A phenylalanine is the only aromatic residue in this site on ZapA, a bacterial cell division protein. It shares a mostly helical surface with leucines, glutamines and several acidic side chains, so a binder meets greasy and charged ground close together.

The binder was a nanobody, changed step by step. Each step was built on the best design so far, called the template, and compared with it. All the structures and binding effects described here were computed, and none was measured.

ZapA sequence: MNESVNNPVAIEIQIYGQTFKLRAPAHEHDRIRKAAKIVDDTMREVKSAQTTIDSCRLAIQSAFLIALDLLTLKDDIHAEAGLTEEVKRRVDNLTKKIEEFLSSQ

Starting nanobody: EVQLVESGGGLVQAGGSLRLSCAASGSIRGIRFMGWYRQAPGKQRVVVASILGFGSTGYSNSVKGRFTISRDNAKNTVYLQMNSLKPEDTAVYYCWLKLLNRPDYWGQGTQVTVSS

Residues are numbered sequentially along each chain, without an antibody numbering scheme. In the starting model, the nanobody's CDR1 supplied charge: R29 formed a salt bridge with ZapA's D76, and R32 paired with E45 and D69. Next door, the nanobody's F33 lay against ZapA's E45, V46, A49 and L65. CDR2 covered the area around ZapA's Q50, Q61 and that phenylalanine, F64, while CDR3 reached D69, T72 and L73. All swaps below are in the nanobody.

## Step 1: S56M

The S56M swap in CDR2 left predicted binding about where it was. Serine had made a hydrogen bond to ZapA's Q61. The longer, nonpolar methionine rested against Q61 and F64 instead, and its backbone bonded to Q50.

Its neighbors adjusted: the nanobody's F54 lost touch with Q61 and F64, and its L52 traded ZapA's Q50 for V46. Gains and losses may simply have cancelled. The template kept its serine.

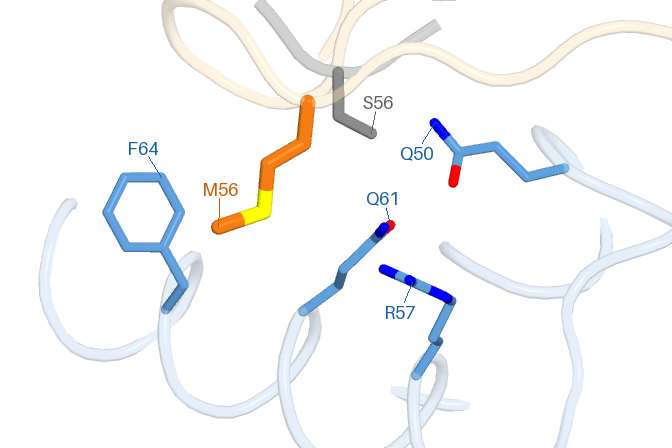
S56M near ZapA's Q50, R57, Q61 and F64, with the old side chain in gray, the new one in orange and the target's residues in blue. Only one of the repeated predictions is pictured each time, with dashes for its possible hydrogen bonds; the text counts only contacts that most of the models share.

## Step 2: L100F

With L100F in CDR3, the nanobody was predicted to bind better. Leucine had packed against ZapA's D69, T72 and L73, and phenylalanine kept D69 and T72 but let go of L73. Over in CDR2, the nanobody's S50 gained a hydrogen bond to ZapA's Q50.

A broad, flat ring may cover this stretch of helix more snugly, or the benefit may have come through the new bond. F100 joined the template.

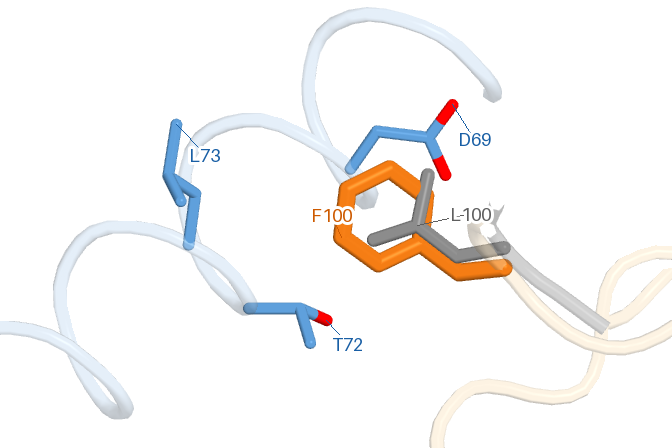
L100F beside ZapA's D69, T72 and L73.

## Step 3: R29L+R32L+Y59N

The calculation strongly disfavored R29L+R32L+Y59N, and it found no reliable way to seat the variant on ZapA. In the template, the two CDR1 arginines had paired with ZapA's D76, E45 and D69, and Y59 in CDR2 had bonded through its backbone to ZapA's T52.

Leucine cannot form salt bridges, so stripping positive charge from a loop that faces acids is a plausible cause. With three swaps at once, though, no single one could be blamed. All were dropped.

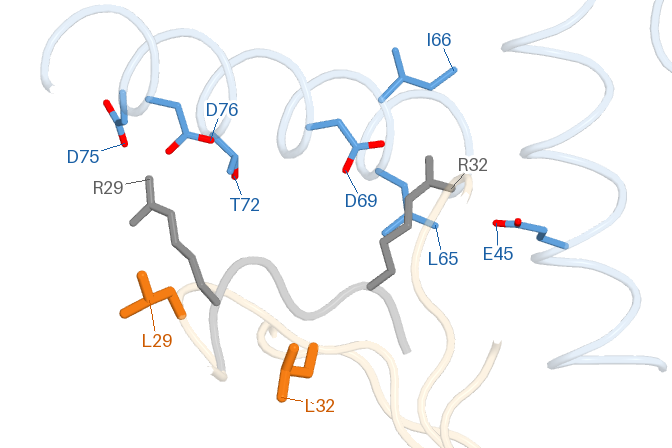
R32L and R29L, with the variant laid onto the earlier design's pose, near ZapA's E45, L65, D69, T72 and D76.

## Step 4: R29H

R29H, in CDR1, had no clear predicted effect. Arginine's salt bridge to ZapA's D76 became a hydrogen bond from histidine, whose ring also leaned on T72. Elsewhere, the nanobody's K64 picked up a hydrogen bond to ZapA's T52.

Histidine is shorter and usually uncharged, but it can still donate a hydrogen bond to a carboxylate. That and the added packing seemed to make a fair exchange. The template stayed as it was.

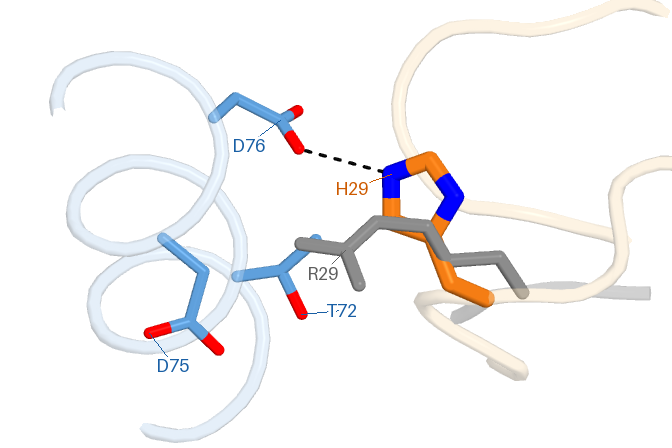
R29H next to ZapA's T72, D75 and D76.

## Step 5: R29L

Taken alone, R29L was predicted to bind worse. Where arginine had paired with ZapA's D76, leucine only grazed it. The nanobody's S50 also lost its hydrogen bond to Q50, although its K64 gained one to T52.

Together with the histidine result, this suggested that position 29 needs a polar partner for D76, but not necessarily a full charge. The penalty was smaller than in step 3, so the other swaps there probably added to the damage. Arginine stayed.

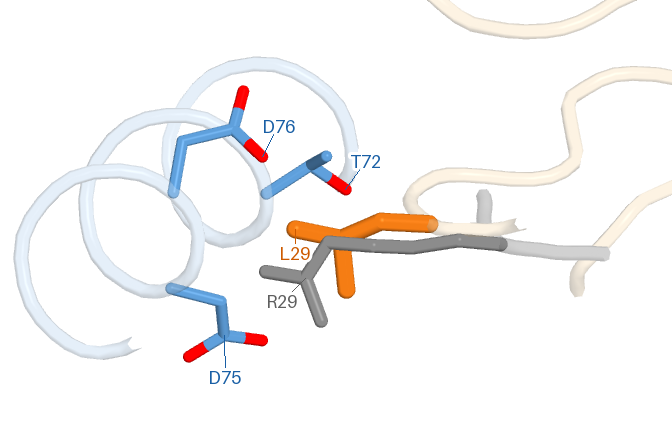
R29L next to ZapA's T72, D75 and D76.

## Step 6: S56P

The calculation was indifferent to S56P. In this template, serine bonded to ZapA's Q61 and, through its backbone, to Q50. Proline preserved the backbone bond and packed against Q61, while the nanobody's R29 gained a salt bridge to ZapA's D75.

Serine's bond to Q61 therefore looked replaceable, and the loop apparently tolerated a compact, rigid residue here. Proline was not adopted.

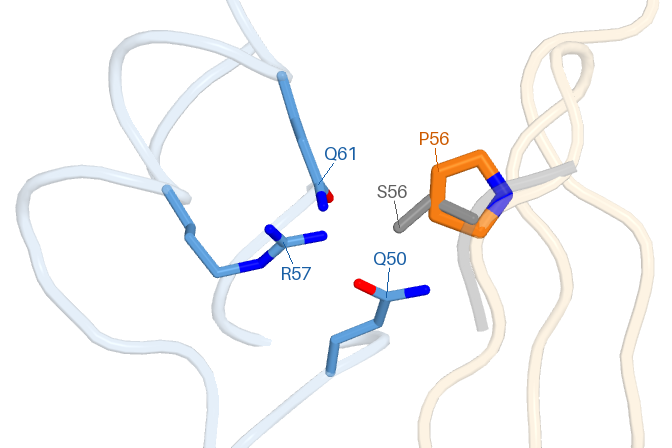
S56P with ZapA's Q50, R57 and Q61.

## Step 7: S56M

S56M returned, now on the template carrying F100, and its predicted effect was positive. Methionine kept the backbone bond to ZapA's Q50 and replaced serine's hydrogen bond to Q61 with packing on Q61 and F64. The nanobody's L52 left Q50 for V46 and F64, and its F54 came off Q61. Its R32 gave up a hydrogen bond to T42 and settled against L65.

A flexible, sulfur-containing chain suits the face of an aromatic ring. Methionine had reached F64 in step 1 too, however, so the difference may lie in how the surrounding residues packed. M56 was carried forward.

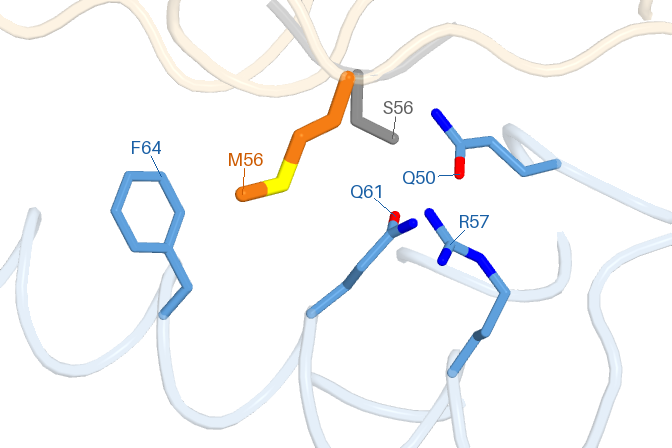
S56M among ZapA's Q50, R57, Q61 and F64.

## Step 8: R32V

Predicted binding fell sharply with R32V in CDR1, and the variant had no dependable bound arrangement. Arginine had been doing two jobs, forming salt bridges with ZapA's E45 and D69 while packing against L65 and D69.

Valine has neither the reach nor the charge for that. Since this swap came alone, it marked R32 as a likely anchor, and the template retained it.

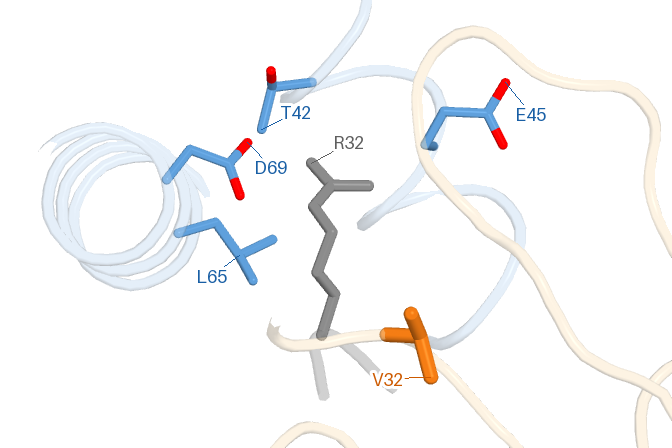
R32V with ZapA's T42, E45, L65 and D69.

## Step 9: R29H

Tried on the template that now held M56, R29H was favored by the calculation. As before, histidine exchanged the salt bridge with ZapA's D76 for a hydrogen bond and laid its ring against T72.

Those were the same local contacts as in step 4, so they do not explain the different outcome. A swap that is neutral in one background can be worth revisiting in another. H29 entered the template.

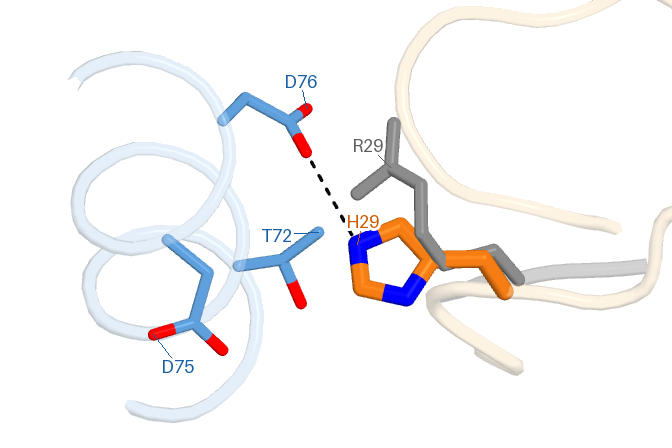
R29H alongside ZapA's T72, D75 and D76.

## Step 10: R102E

Reversing a CDR3 charge with R102E made little difference to predicted binding. Neither arginine nor glutamate held a lasting contact with ZapA. Even against an acidic site, charge seemed to matter little where it had no direct partner. R102 remained.

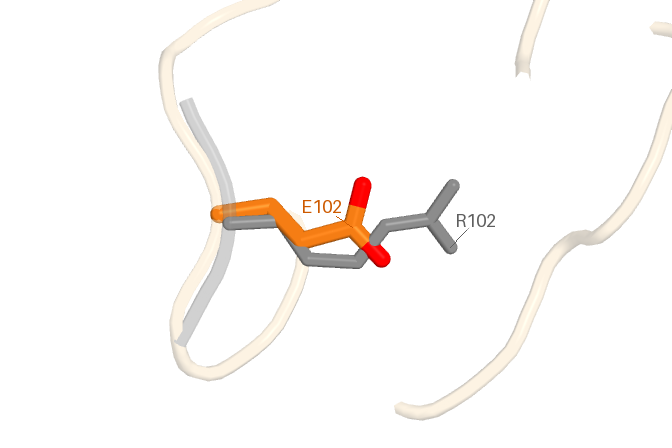
R102E, with no ZapA residue close enough to be drawn.

## Step 11: R32Y

R32Y was predicted to bind far worse, and its placement on ZapA was too uncertain to interpret. Tyrosine is large and can donate a hydrogen bond, but it cannot reproduce arginine's salt bridges to ZapA's E45 and D69.

With both a small residue and a large one disfavored, size alone looked insufficient. The likely requirement is a positive charge on a long, flexible chain. The swap was discarded.

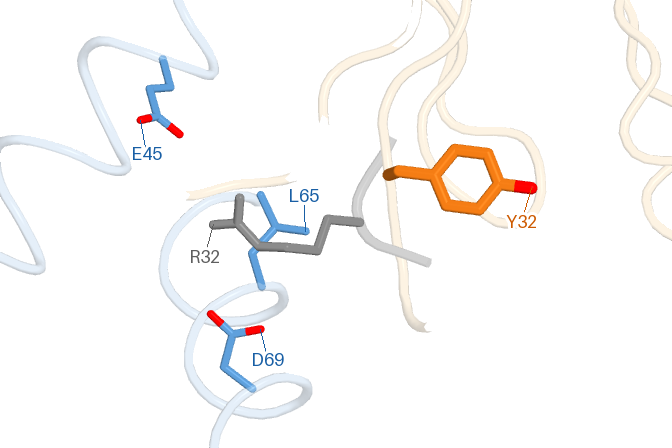
R32Y with ZapA's E45, L65 and D69.

## Step 12: R32W+F33V+T57N

The predicted effect of R32W+F33V+T57N was strongly negative, again without a trustworthy model of the complex. Tryptophan removed the charge that had paired with ZapA's E45 and D69. Valine shrank a CDR1 ring that had covered E45, V46, A49 and L65, while T57 in CDR2 had only brushed Q50.

Losing R32 could account for the result by itself, so this step said little about the other two positions. None of the swaps was kept.

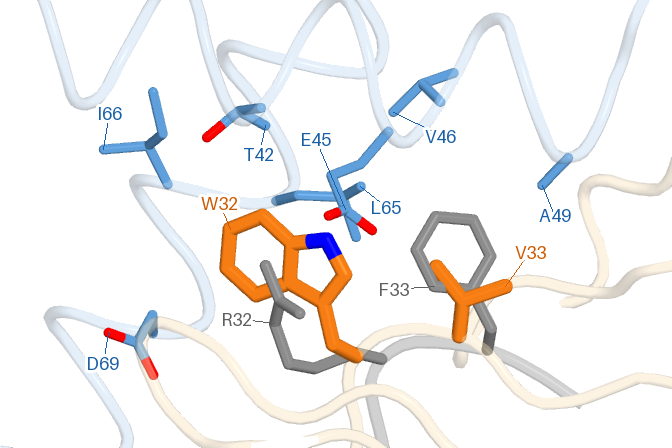
R32W and F33V near ZapA's E45, V46, A49, L65 and D69.

## Step 13: M56L

M56L looked conservative, yet the calculation heavily disfavored it. Leucine still touched ZapA's Q61 but lost methionine's packing on F64 and the backbone bond to Q50. The nanobody's S50 also lost its bond to Q50, its L52 left V46, and its R32 shifted from L65 to T42. Its F54 gained contact with F64 and L68, apparently without making up the loss.

Missing F64 cannot be the whole explanation, because serine and proline had not packed there either. Leucine's branched bulk may have pushed the loop out of position around Q50. Methionine stayed.

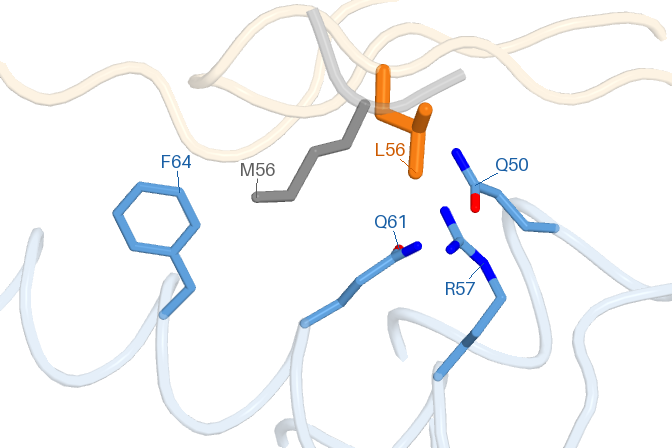
M56L among ZapA's Q50, R57, Q61 and F64.

## Step 14: I51L+F54M+T57P

The CDR2 combination I51L+F54M+T57P was predicted to bind better. Positions 51 and 57 only skimmed ZapA's Q50, before and after. F54 no longer had a stable contact in this template, and methionine made none either.

The visible change was at the nanobody's S50, which gained a backbone hydrogen bond to Q50 and stopped packing on A49. The swaps may have reshaped or stiffened the loop, but their direct contacts explain little and none can be credited separately. All three went into the template.

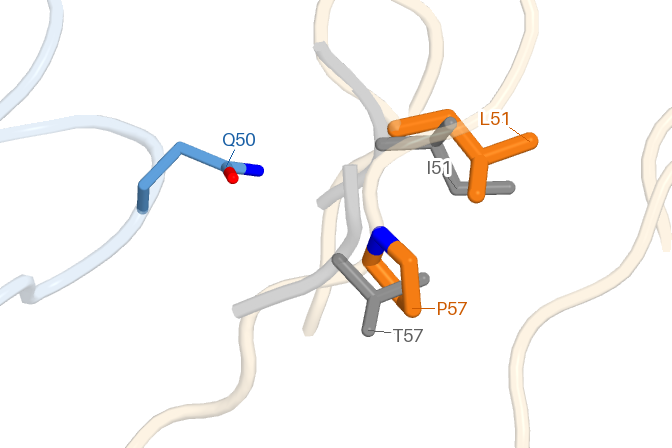
I51L and T57P near ZapA's Q50.

## Step 15: H29S+P57T+F100L

With H29S+P57T+F100L came a large drop in predicted binding. Serine lost histidine's hold on ZapA's T72 and D76. Leucine kept D69 and T72 but not L73, which F100 had reached in this template. Threonine, like proline, hardly met Q50.

The nanobody's S50 lost its backbone bond to Q50 and returned to A49, and its R32 regained a bond to T42. Several features of earlier gains vanished together, so the cost could not be divided among the swaps. The template was unchanged.

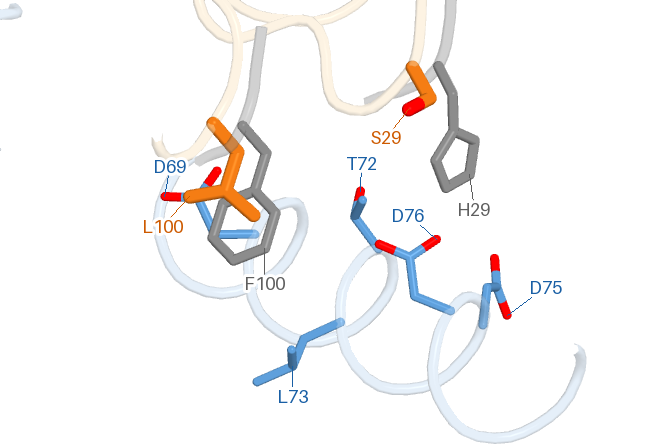
F100L and H29S with ZapA's D69, T72, L73, D75 and D76.

## Step 16: G58K

G58K in CDR2 was strongly disfavored by the calculation. Glycine had made only glancing contact with ZapA's Q50. Lysine packed against it, but also brought a positive charge close to ZapA's R57.

Repulsion may have contributed, as may the cost of fitting a long side chain where there had been none. Glycine was retained.

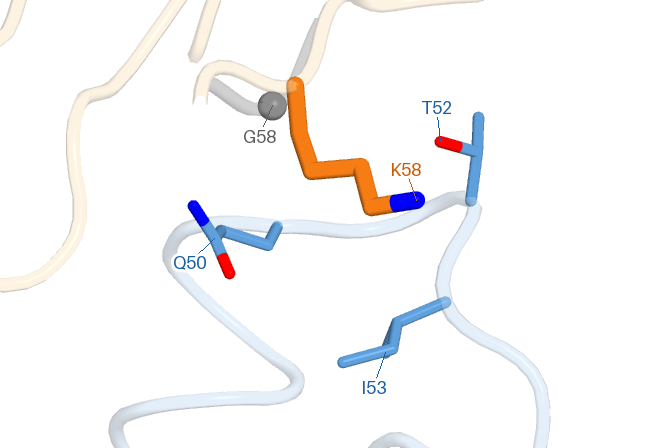
G58K near ZapA's Q50, T52 and I53.

## Step 17: G58W

G58W was predicted to bind much worse. Unlike glycine, tryptophan spread across ZapA's A49, Q50, T51 and T52 and hydrogen bonded to T52. However, the nanobody's S50 and M56 both lost their backbone bonds to Q50. Farther off, its R32 traded packing on D69 for a bond to T42, and its K98 packed on E45.

Tryptophan is uncharged, so bulk or the loss of glycine's backbone freedom is the likelier common cause at position 58. Extra contact seemingly came at the expense of the existing fit, and G58 stayed.

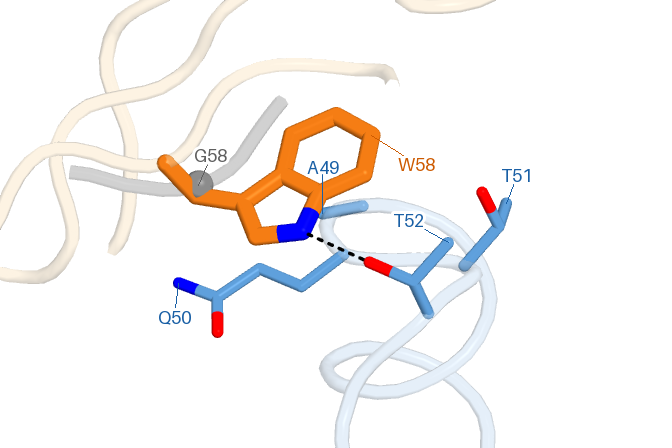
G58W against ZapA's A49, Q50, T51 and T52.

## The resulting design

The best design was the one from step 14, carrying R29H+I51L+F54M+S56M+T57P+L100F. It was predicted to bind far better than the starting nanobody, and its interface was modelled with confidence.

Final nanobody: EVQLVESGGGLVQAGGSLRLSCAASGSIHGIRFMGWYRQAPGKQRVVVASLLGMGMPGYSNSVKGRFTISRDNAKNTVYLQMNSLKPEDTAVYYCWLKLFNRPDYWGQGTQVTVSS

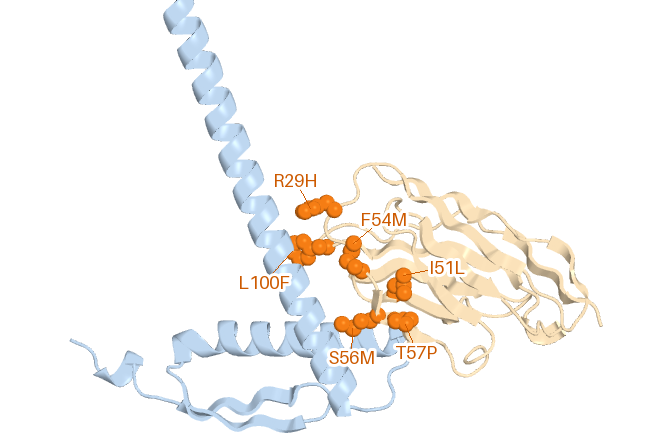
The whole final complex, with ZapA in pale blue, the nanobody in pale orange and the side chains that differ from the start as orange spheres.

## What ZapA wants from a binder

Along the acidic part of the site, the predictions favor arginine at nanobody position 32, bridging ZapA's E45 and D69. Position 29 needs a hydrogen bond donor that reaches D76, with histidine preferred in the later template. At position 100, phenylalanine was favored over leucine against D69, T72 and L73.

Around ZapA's F64 and Q50, the predictions favor methionine at position 56 and a CDR2 shape that lets S50 and M56 bond to Q50 through their backbones. L51, M54 and P57 are supported only as a set. The nanobody's F33, V47, L52 and W96 complete the packing around ZapA's A49, Q61 and L65, though none was varied alone.

The calculations argue against uncharged replacements for R32, leucine at 29 or 56, and large side chains in place of G58. They also suggest that added contact is a poor bargain when it disturbs the hydrogen bonds to ZapA's Q50.